The target is a type II toxin-antitoxin system HicA family toxin from Euryarchaeota.

Target sequence, possibly a single domain of the protein: MKIRKIRSALNSKGFERTEGSKHEIYSMRVDGRVAVSTVLSRGSSRRETGKKLISKMAKQLQMSNQQFIDYIDCAYTFEEYYHFIKENYVHE

Starting binder, a nanobody numbered sequentially along its chain: QVQLQESGGGLVQAGGSLRLSCAVSGIFSEINFIYWYRQAPGKQRELVAIIVGSDITFYADSAKGRFTISRDNTKNTVYLQMDNLKPEDTAVYYCNAPLRLRSYWGQGTQVTVSS

The two are predicted to dock like this:
Amino acid sequence: MKIRKIRSALNSKGFERTEGSKHEIYSMRVDGRVAVSTVLSRGSSRRETGKKLISKMAKQLQMSNQQFIDYIDCAYTFEEYYHFIKENYVHE
Amino acid sequence: QVQLQESGGGLVQAGGSLRLSCAVSGIFSEINFIYWYRQAPGKQRELVAIIVGSDITFYADSAKGRFTISRDNTKNTVYLQMDNLKPEDTAVYYCNAPLRLRSYWGQGTQVTVSS
């Protein structure tokens, strides 16, 4: 899948973007606190993702590789993911 | 288990510098994202800087050009070098590490910048 598709899905499905000059951070909050984050390089939006990038992003987001793919493809919904995050998130 | 402890705060005159440290105990190598936040009296906690891995950095607009975040894996420590300090930088500074759906926070270090 193209990195542009990943970026588009993260922007529309509950992630907040923090912009840097070379990278972007996407974060999802629970009770005002960052629960998970992932990072993308800015200069790669037209490239196809490799298995290594998918695995790294999935690990950072507490997803399996297939869950990450399904999240981008809208088969794993924001509501399902947020429920998982909310149920498992621990302050402190 | 992870514990964070900030140090290096204090009283400094405007234009001065401080270096804050965030010492990490536990599994430092699994911590990829480390954040610095600050909170002034009566204000909400705000992001200052982020380091991802060893050298991917992000700064809030208020910190750009004056603050530098860095990481020393041999000392299990993240630093915030604060230069050209201003009275509006007065706040309690916190480091934060989200990992495995937990958010680890230090107790904070006070920075006071006098005019």
């Amino acid at each position: 899948m193209k990195i542009r598709k990943i970026r588009s899905a993260l922007n529309s499905k509950g992630f907040e973007r923090t912009e840097g000059s070379k990278h972007e951070i996407y974060s999802m909050r629970v009770d005002g606190r960052v629960a998970v984050s992932t990072v993308l390089s800015r200069g790669s939006s037209r490239r196809e993702t490799g298995k290594k990038l998918i695995s790294k992003m999935a690990k950072q987001l507490q997803m399996s590789n297939q869950q990450f793919i399904d999240y981008i493809d809208c088969a794993y919904t924001f509501e399902e993911y947020y429920h998982f995050i909310k149920e498992n998130y621990v302050h402190e | 288990q992870v514990q964070l402890q900030e140090s290096g705060g204090g009283l400094v005159q405007a234009g001065g510098s401080l270096r804050l440290s965030c010492a990490v105990s536990g599994i430092f190598s699994e911590i990829n994202f480390i954040y610095w936040y600050r909170q002034a009296p009566g204000k909400q906690r705000e992001l200052v800087a982020i380091i991802v891995g060893s050298d991917i950095t992000f700064y809030a607009d208020s910190a750009k050009g004056r603050f530098t975040i860095s990481r020393d894996n041999t000392k299990n420590t993240v630093y915030l070098q604060m230069d050209n300090l201003k009275p509006e930088d007065t706040a309690v500074y916190y480091c934060n590490a989200p990992l495995r759906l937990r958010s680890y926070w230090g107790q904070g270090t006070q920075v006071t910048v006098s005019s």

All structures and binding outcomes here are predictions made by computation, not measurements.

Does the Y35W mutant gain or lose affinity compared with the starting design, our first template? Neither; predicted affinity is conserved. In the binder's CDR1 loop, Y35 donates or accepts a hydrogen bond with target S37. Tryptophan gives that up and rests against target V34, while binder R45 is no longer close to the like-charged target R33. The gains and losses may simply cancel, and the template keeps Y35.

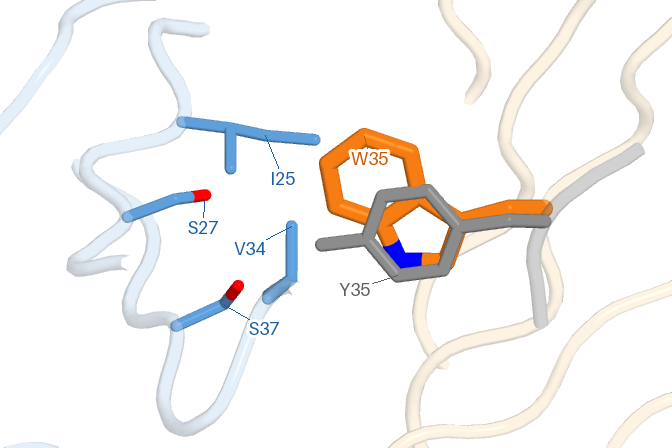
Y35W near target I25, S27, V34 and S37, with the old side chain in gray, the new one in orange and target residues in blue. Only one of the repeated predictions is pictured each time, with dashes for its possible hydrogen bonds; the text counts only contacts that most of the models share.

Does the F33S mutant bind less or more avidly than the template? Far less avidly, by prediction. The ring of binder F33, also in CDR1, lies against target I25, S37, T38 and Q60. With serine, no reliable bound structure emerges. A small polar side chain probably cannot cover the surface that the ring buries, and the edit is dropped.

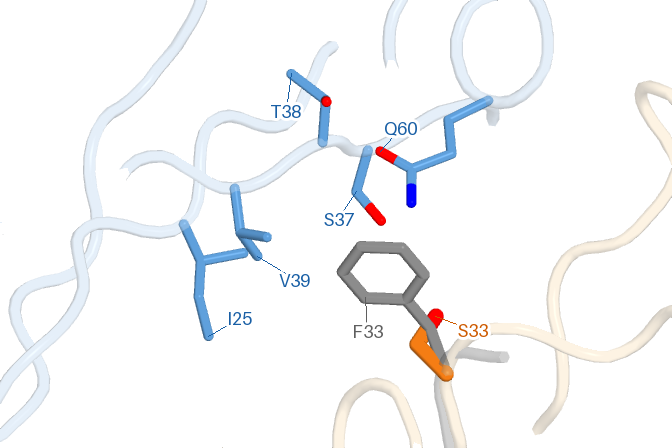
F33S with target I25, S37, T38, V39 and Q60.

Does binding rise after R100Y/R102N/Y104F? No, it is predicted to fall sharply. All three edits are in the binder's CDR3, where R102 leans on target V90, while R100 and Y104 only graze target Q62 and E92, respectively. The mutant cannot be placed on the target with confidence. Removing two arginines changes both the charge and the reach of the loop, but no single edit can be blamed, and none is kept.

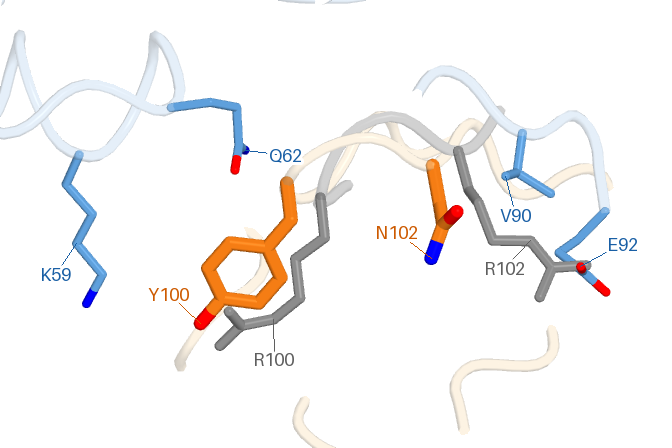
R102N and R100Y with target K59, Q62, V90 and E92.

Does F33L/F58L/P98R damage the interface? Yes, predicted binding suffers badly. Binder F33 loses the ring that meets target I25, S37, T38 and Q60, and F58 in CDR2 loses the one that spans target T18 to G20 and H23 to I25. In CDR3, a long charged arginine replaces a proline that just brushes the nonpolar target V34 and A35. Any of these could hurt, and the modelled complex is too uncertain to say which. The template stands.

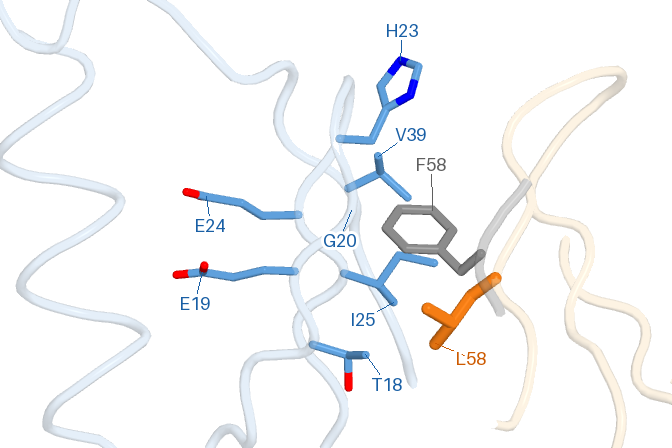
F58L with target T18, E19, G20, H23, E24 and I25.

After N32T/L101Q/S103E, does the binder hold the target more or less avidly? Much less avidly, the prediction suggests. Binder L101 nestles among target Q62, F84, I85 and N88, and its backbone hydrogen-bonds to that of target V90. Binder S103 touches target Y89, and N32 only skims target Q60. The mutant has no dependable docked position. A polar glutamine in leucine's partly hydrophobic niche is a plausible cause, though the edits are not separated, and all are discarded.

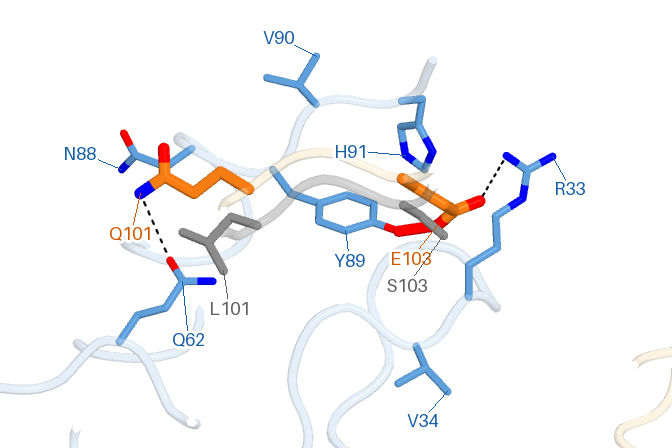
L101Q and S103E with target R33, V34, Q62, N88, Y89, V90 and H91.

Is affinity gained or lost with P98L? It is gained, in the prediction. Where the binder's proline hardly reaches target V34 and A35, leucine sits against V34. Binder F33, V52 and I56 also pick up target V39, although V52 leaves target I25, and binder R45 moves clear of target R33. A longer nonpolar side chain seems to suit this hydrophobic stretch of strand and may resettle the whole binder. The mutant becomes the template.

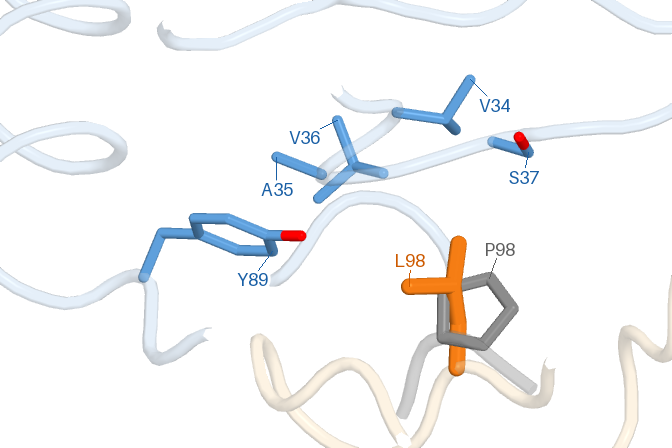
P98L with target V34, A35, V36, S37 and Y89.

Would you expect the F33G mutant to bind less or more avidly than this template? Far less avidly, according to the computation. Binder F33 now contacts target V39 as well as I25, S37, T38 and Q60. Glycine offers no side chain to replace it, and no credible complex is found. Together with the serine result, this suggests that the site needs bulk, so F33 stays.

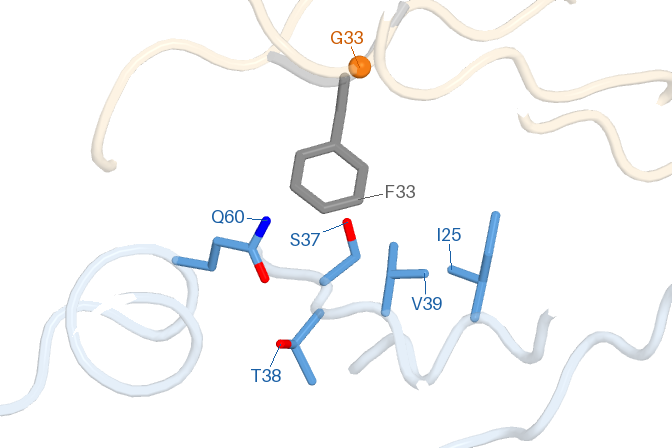
F33G with target I25, S37, T38, V39 and Q60.

Does binding rise after F58V? Yes, predicted binding rises. The binder's valine keeps the ring's contacts with target T18, G20, H23 and I25 but lets go of E19 and E24. Binder L98 gains target V36, while F33, V52 and I56 lose target V39. The contacts alone do not explain the improvement, though a compact side chain may fit more easily beside this target loop. F58V joins P98L in the template.

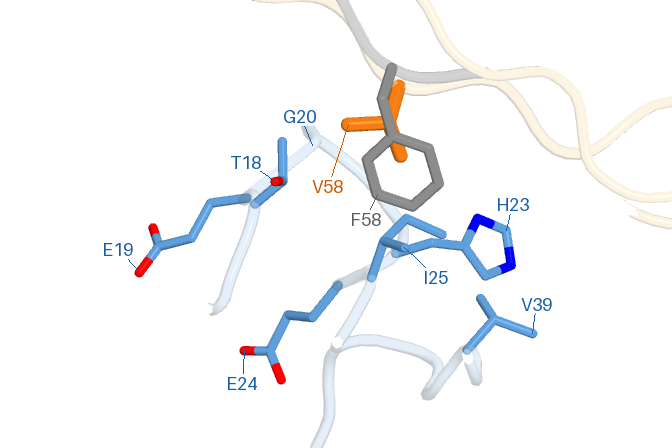
F58V with target T18, E19, G20, H23, E24 and I25.

Does D55E harm the interface? No, binding is expected to hold. Neither aspartate nor glutamate at this CDR2 position makes a lasting contact with the target, and the edit preserves the negative charge. The neighboring binder I56 regains target V39 with no evident benefit, so the template is unchanged.

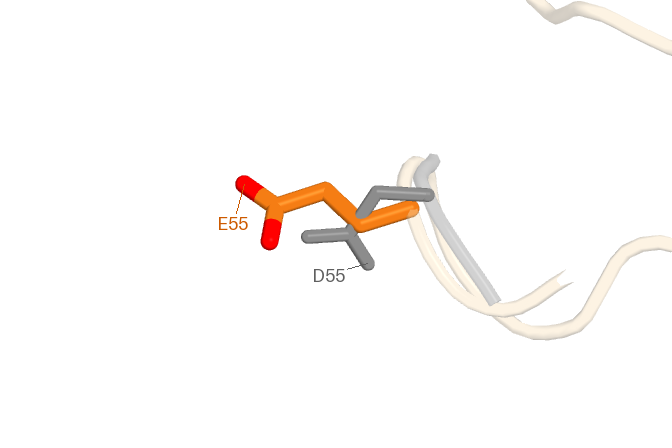
D55E, with no target residue close enough to be drawn.

After S54T, is the target bound more or less avidly? Apparently neither; predicted binding looks unchanged. Binder position 54, also in CDR2, has no steady partner on the target as serine or as threonine, so the added methyl group presumably has nothing to fill. Elsewhere, binder F33 reaches target V39 and binder L98 reaches target A35, but the edit is not carried forward.

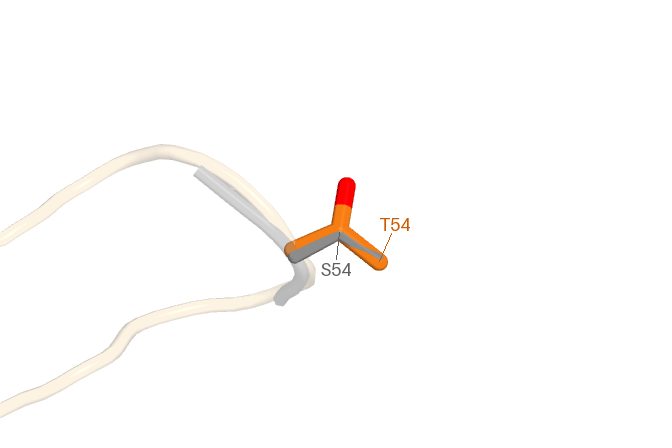
S54T, with no target residue near enough to be shown.

Does the I50L/V58I/Y104E mutant gain or lose affinity? It loses a great deal of predicted affinity. In CDR2, leucine at 50 still meets target I25, while isoleucine at 58 keeps target G20 and I25 but loses T18 and H23. In CDR3, the tyrosine lying against target E92 becomes a glutamate that scarcely touches it, possibly because like charges repel. The hydrogen bonds from binder S103 to target Y89 and from binder W105 to target H91 also vanish. The damage may be shared among the edits, and none is retained.

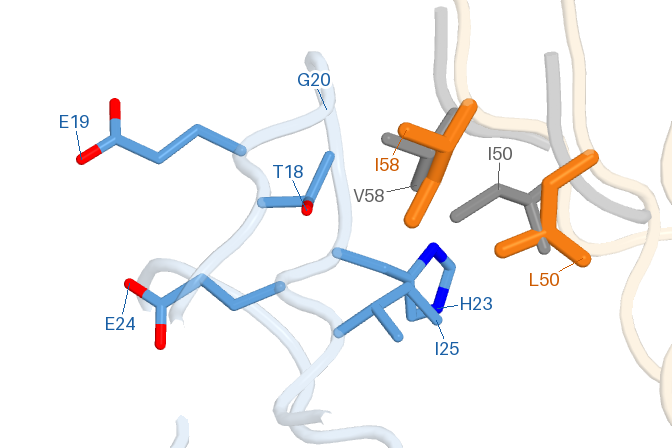
V58I and I50L with target T18, E19, G20, H23, E24 and I25.

Will the L98Y mutant bind less or more avidly than the template? Much less avidly, as modelled. Binder L98 contacts target V34 and V36. Tyrosine keeps both, adds A35 and S37, and hydrogen-bonds to the backbone of target S37, yet binder S103 loses its hydrogen bond to target Y89. More contact need not mean a better fit: the large ring may disturb how the rest of CDR3 sits. The template keeps leucine.

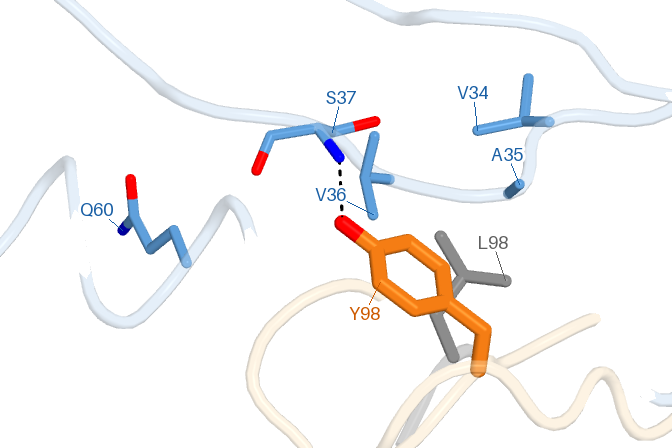
L98Y with target V34, A35, V36, S37 and Q60.

Does binding rise after I56D? No, the computed binding falls steeply. Binder I56 in CDR2 rests against target H23. Aspartate keeps that contact and adds a hydrogen bond to the histidine, while binder F33 slips off target I25. The new bond probably does not repay the cost of drawing a charged group out of water and giving up a nonpolar surface. Isoleucine stays.

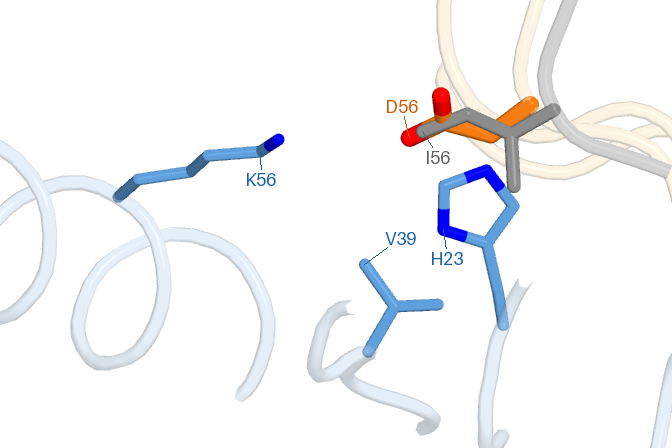
I56D with target H23, V39 and K56.

Does S103P damage the interface? No, predicted binding holds. In the template, binder S103 hydrogen-bonds to target Y89 and pairs through its backbone with target V90 and E92. Proline gives up these bonds but fits against Y89 and V90. The salt bridge from binder R102 to target E92 goes too, while binder Y37 gains a hydrogen bond to the backbone of target V34. Close packing and a stiffer loop may offset the losses, but with no net gain the template keeps serine.

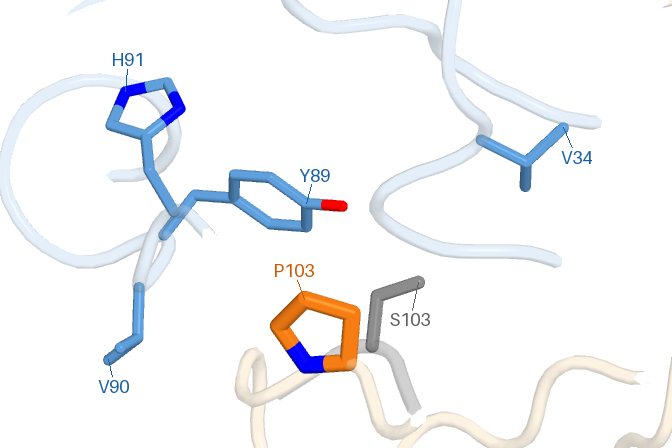
S103P with target V34, Y89, V90 and H91.

After I50S, does the binder grip more or less avidly? Far less avidly, the model indicates. Binder I50 presses against target I25, a natural pairing of hydrophobic side chains, and serine barely reaches it. Binder F33 also leaves target I25. Binder V52 moves onto target I25 and V39, but this apparently cannot replace the lost nonpolar cover, and the edit is set aside.

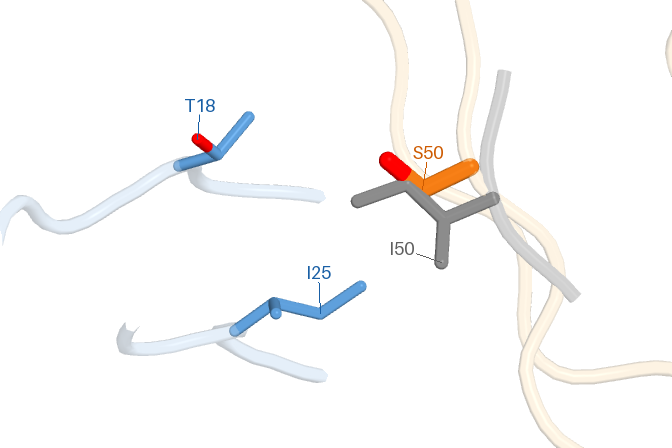
I50S with target T18 and I25.

Does the Y104F mutant gain or lose affinity? Neither; computed affinity is maintained. Either ring at binder position 104 lies against target E92, so the hydroxyl seems dispensable. Binder R102 gains packing with target E92, and binder L98 loses target V34. This hints that the arginine edits were behind the drop with R100Y/R102N/Y104F, although that mutant came from an earlier template. Tyrosine remains in place.

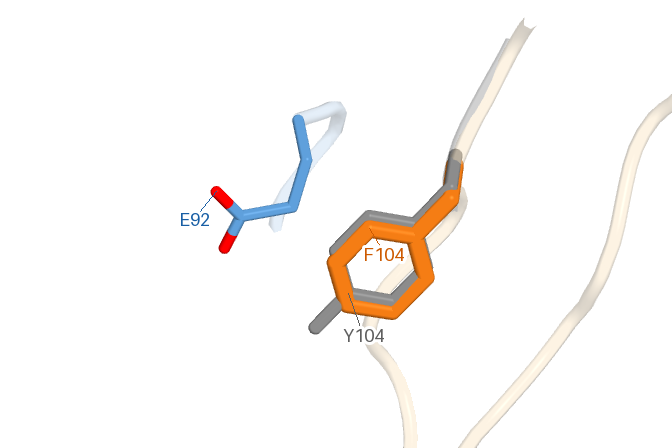
Y104F with target E92.

Is the S103R mutant a less or more avid binder than the template? It is predicted to be far less avid. Binder S103 tucks against target Y89 and makes backbone hydrogen bonds with target V90 and E92, whereas the arginine mutant yields no trustworthy bound arrangement. Since proline is tolerated here without those bonds, the likelier problem is arginine's length or charge in a close-fitting spot. The edit is not adopted.

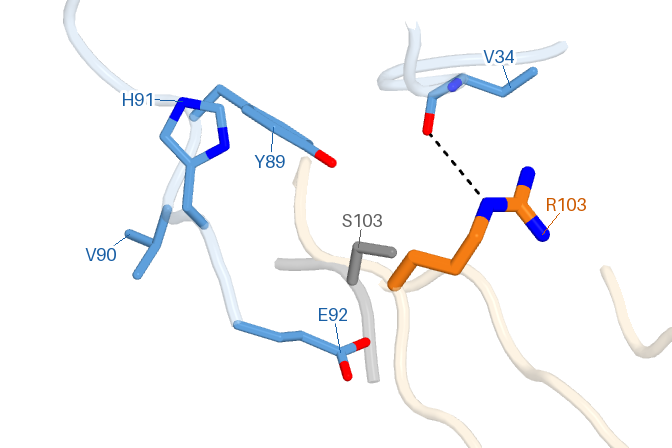
S103R with target V34, Y89, V90, H91 and E92.

Does binding rise after N32E/Y35W/D55E? Yes, it rises in the prediction. In CDR1, binder N32 only grazes target Q60, but the longer glutamate lies against it and forms a hydrogen bond. Binder W35 again trades the hydrogen bond with target S37 for contact with target V34, and E55 has no steady partner. Y35W and D55E each made little difference alone, which points toward N32E, but that edit is not tested by itself and the benefit may depend on the combination. All three enter the template.

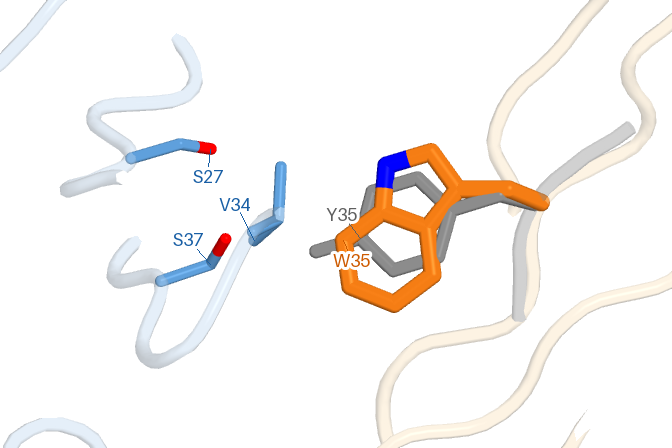
Y35W with target S27, V34 and S37.

Does W35K/L98F/S103G hurt the interface? Yes, predicted binding suffers severely. Lysine puts a charge where binder W35 meets target V34. Phenylalanine brings a ring where binder L98 fits against target A35 and V36, recalling L98Y. Glycine removes the side chain with which binder S103 engages target Y89 and H91, and may loosen CDR3. No convincing complex is obtained, so these effects cannot be told apart, and the template stands.

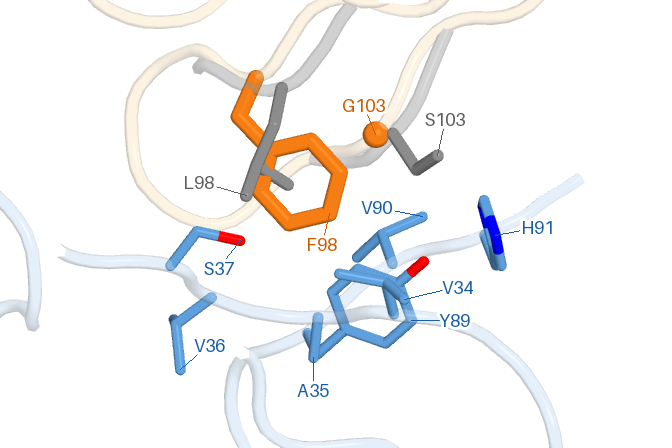
S103G and L98F with target V34, A35, V36, S37, Y89, V90 and H91.

The best design overall carries N32E/Y35W/D55E/F58V/P98L. It is predicted to bind far better than the starting nanobody, and its interface is modelled with confidence.

Final sequence: QVQLQESGGGLVQAGGSLRLSCAVSGIFSEIEFIWWYRQAPGKQRELVAIIVGSEITVYADSAKGRFTISRDNTKNTVYLQMDNLKPEDTAVYYCNALLRLRSYWGQGTQVTVSS

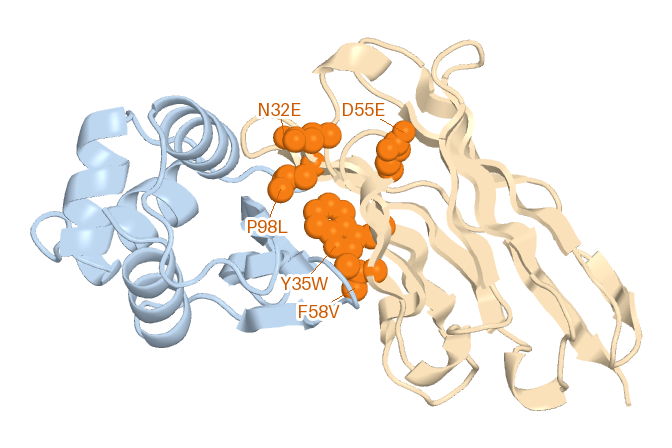
The whole final complex, with the target in pale blue, the binder in pale orange and the side chains that differ from the start as orange spheres.

What does this target want from a binder? Along its strands, the predictions favor nonpolar side chains of well-matched size. These include a bulky residue at binder position 33, here phenylalanine against target S37, T38 and Q60, and isoleucines at binder 50 and 56 against target I25 and H23. Valine is preferred to phenylalanine at binder 58, beside target G20 and I25, and leucine to either proline or tyrosine at binder 98, over target A35 and V36. Binder 35 accepts tyrosine or tryptophan, and a glutamate at 32 that reaches target Q60 is part of the favored combination.

At the target's C-terminal end, the predictions favor a CDR3 that lies closely along the chain. Binder L101 sits among target Q62, F84, I85 and N88, R102 forms a salt bridge with target E92, and the adjoining framework W105 hydrogen-bonds to target H91, though none of the three is tested alone. Binder 103 does well with a compact serine or proline, and 104 with either tyrosine or phenylalanine. Conservative edits at binder 54 and 55 matter little by themselves.

The predictions argue against stripping the ring from binder 33, making 50 small and polar, placing an acid at 56, or putting tyrosine at 98 or arginine at 103. On this surface, an extra hydrogen bond is not expected to make up for a poor hydrophobic fit.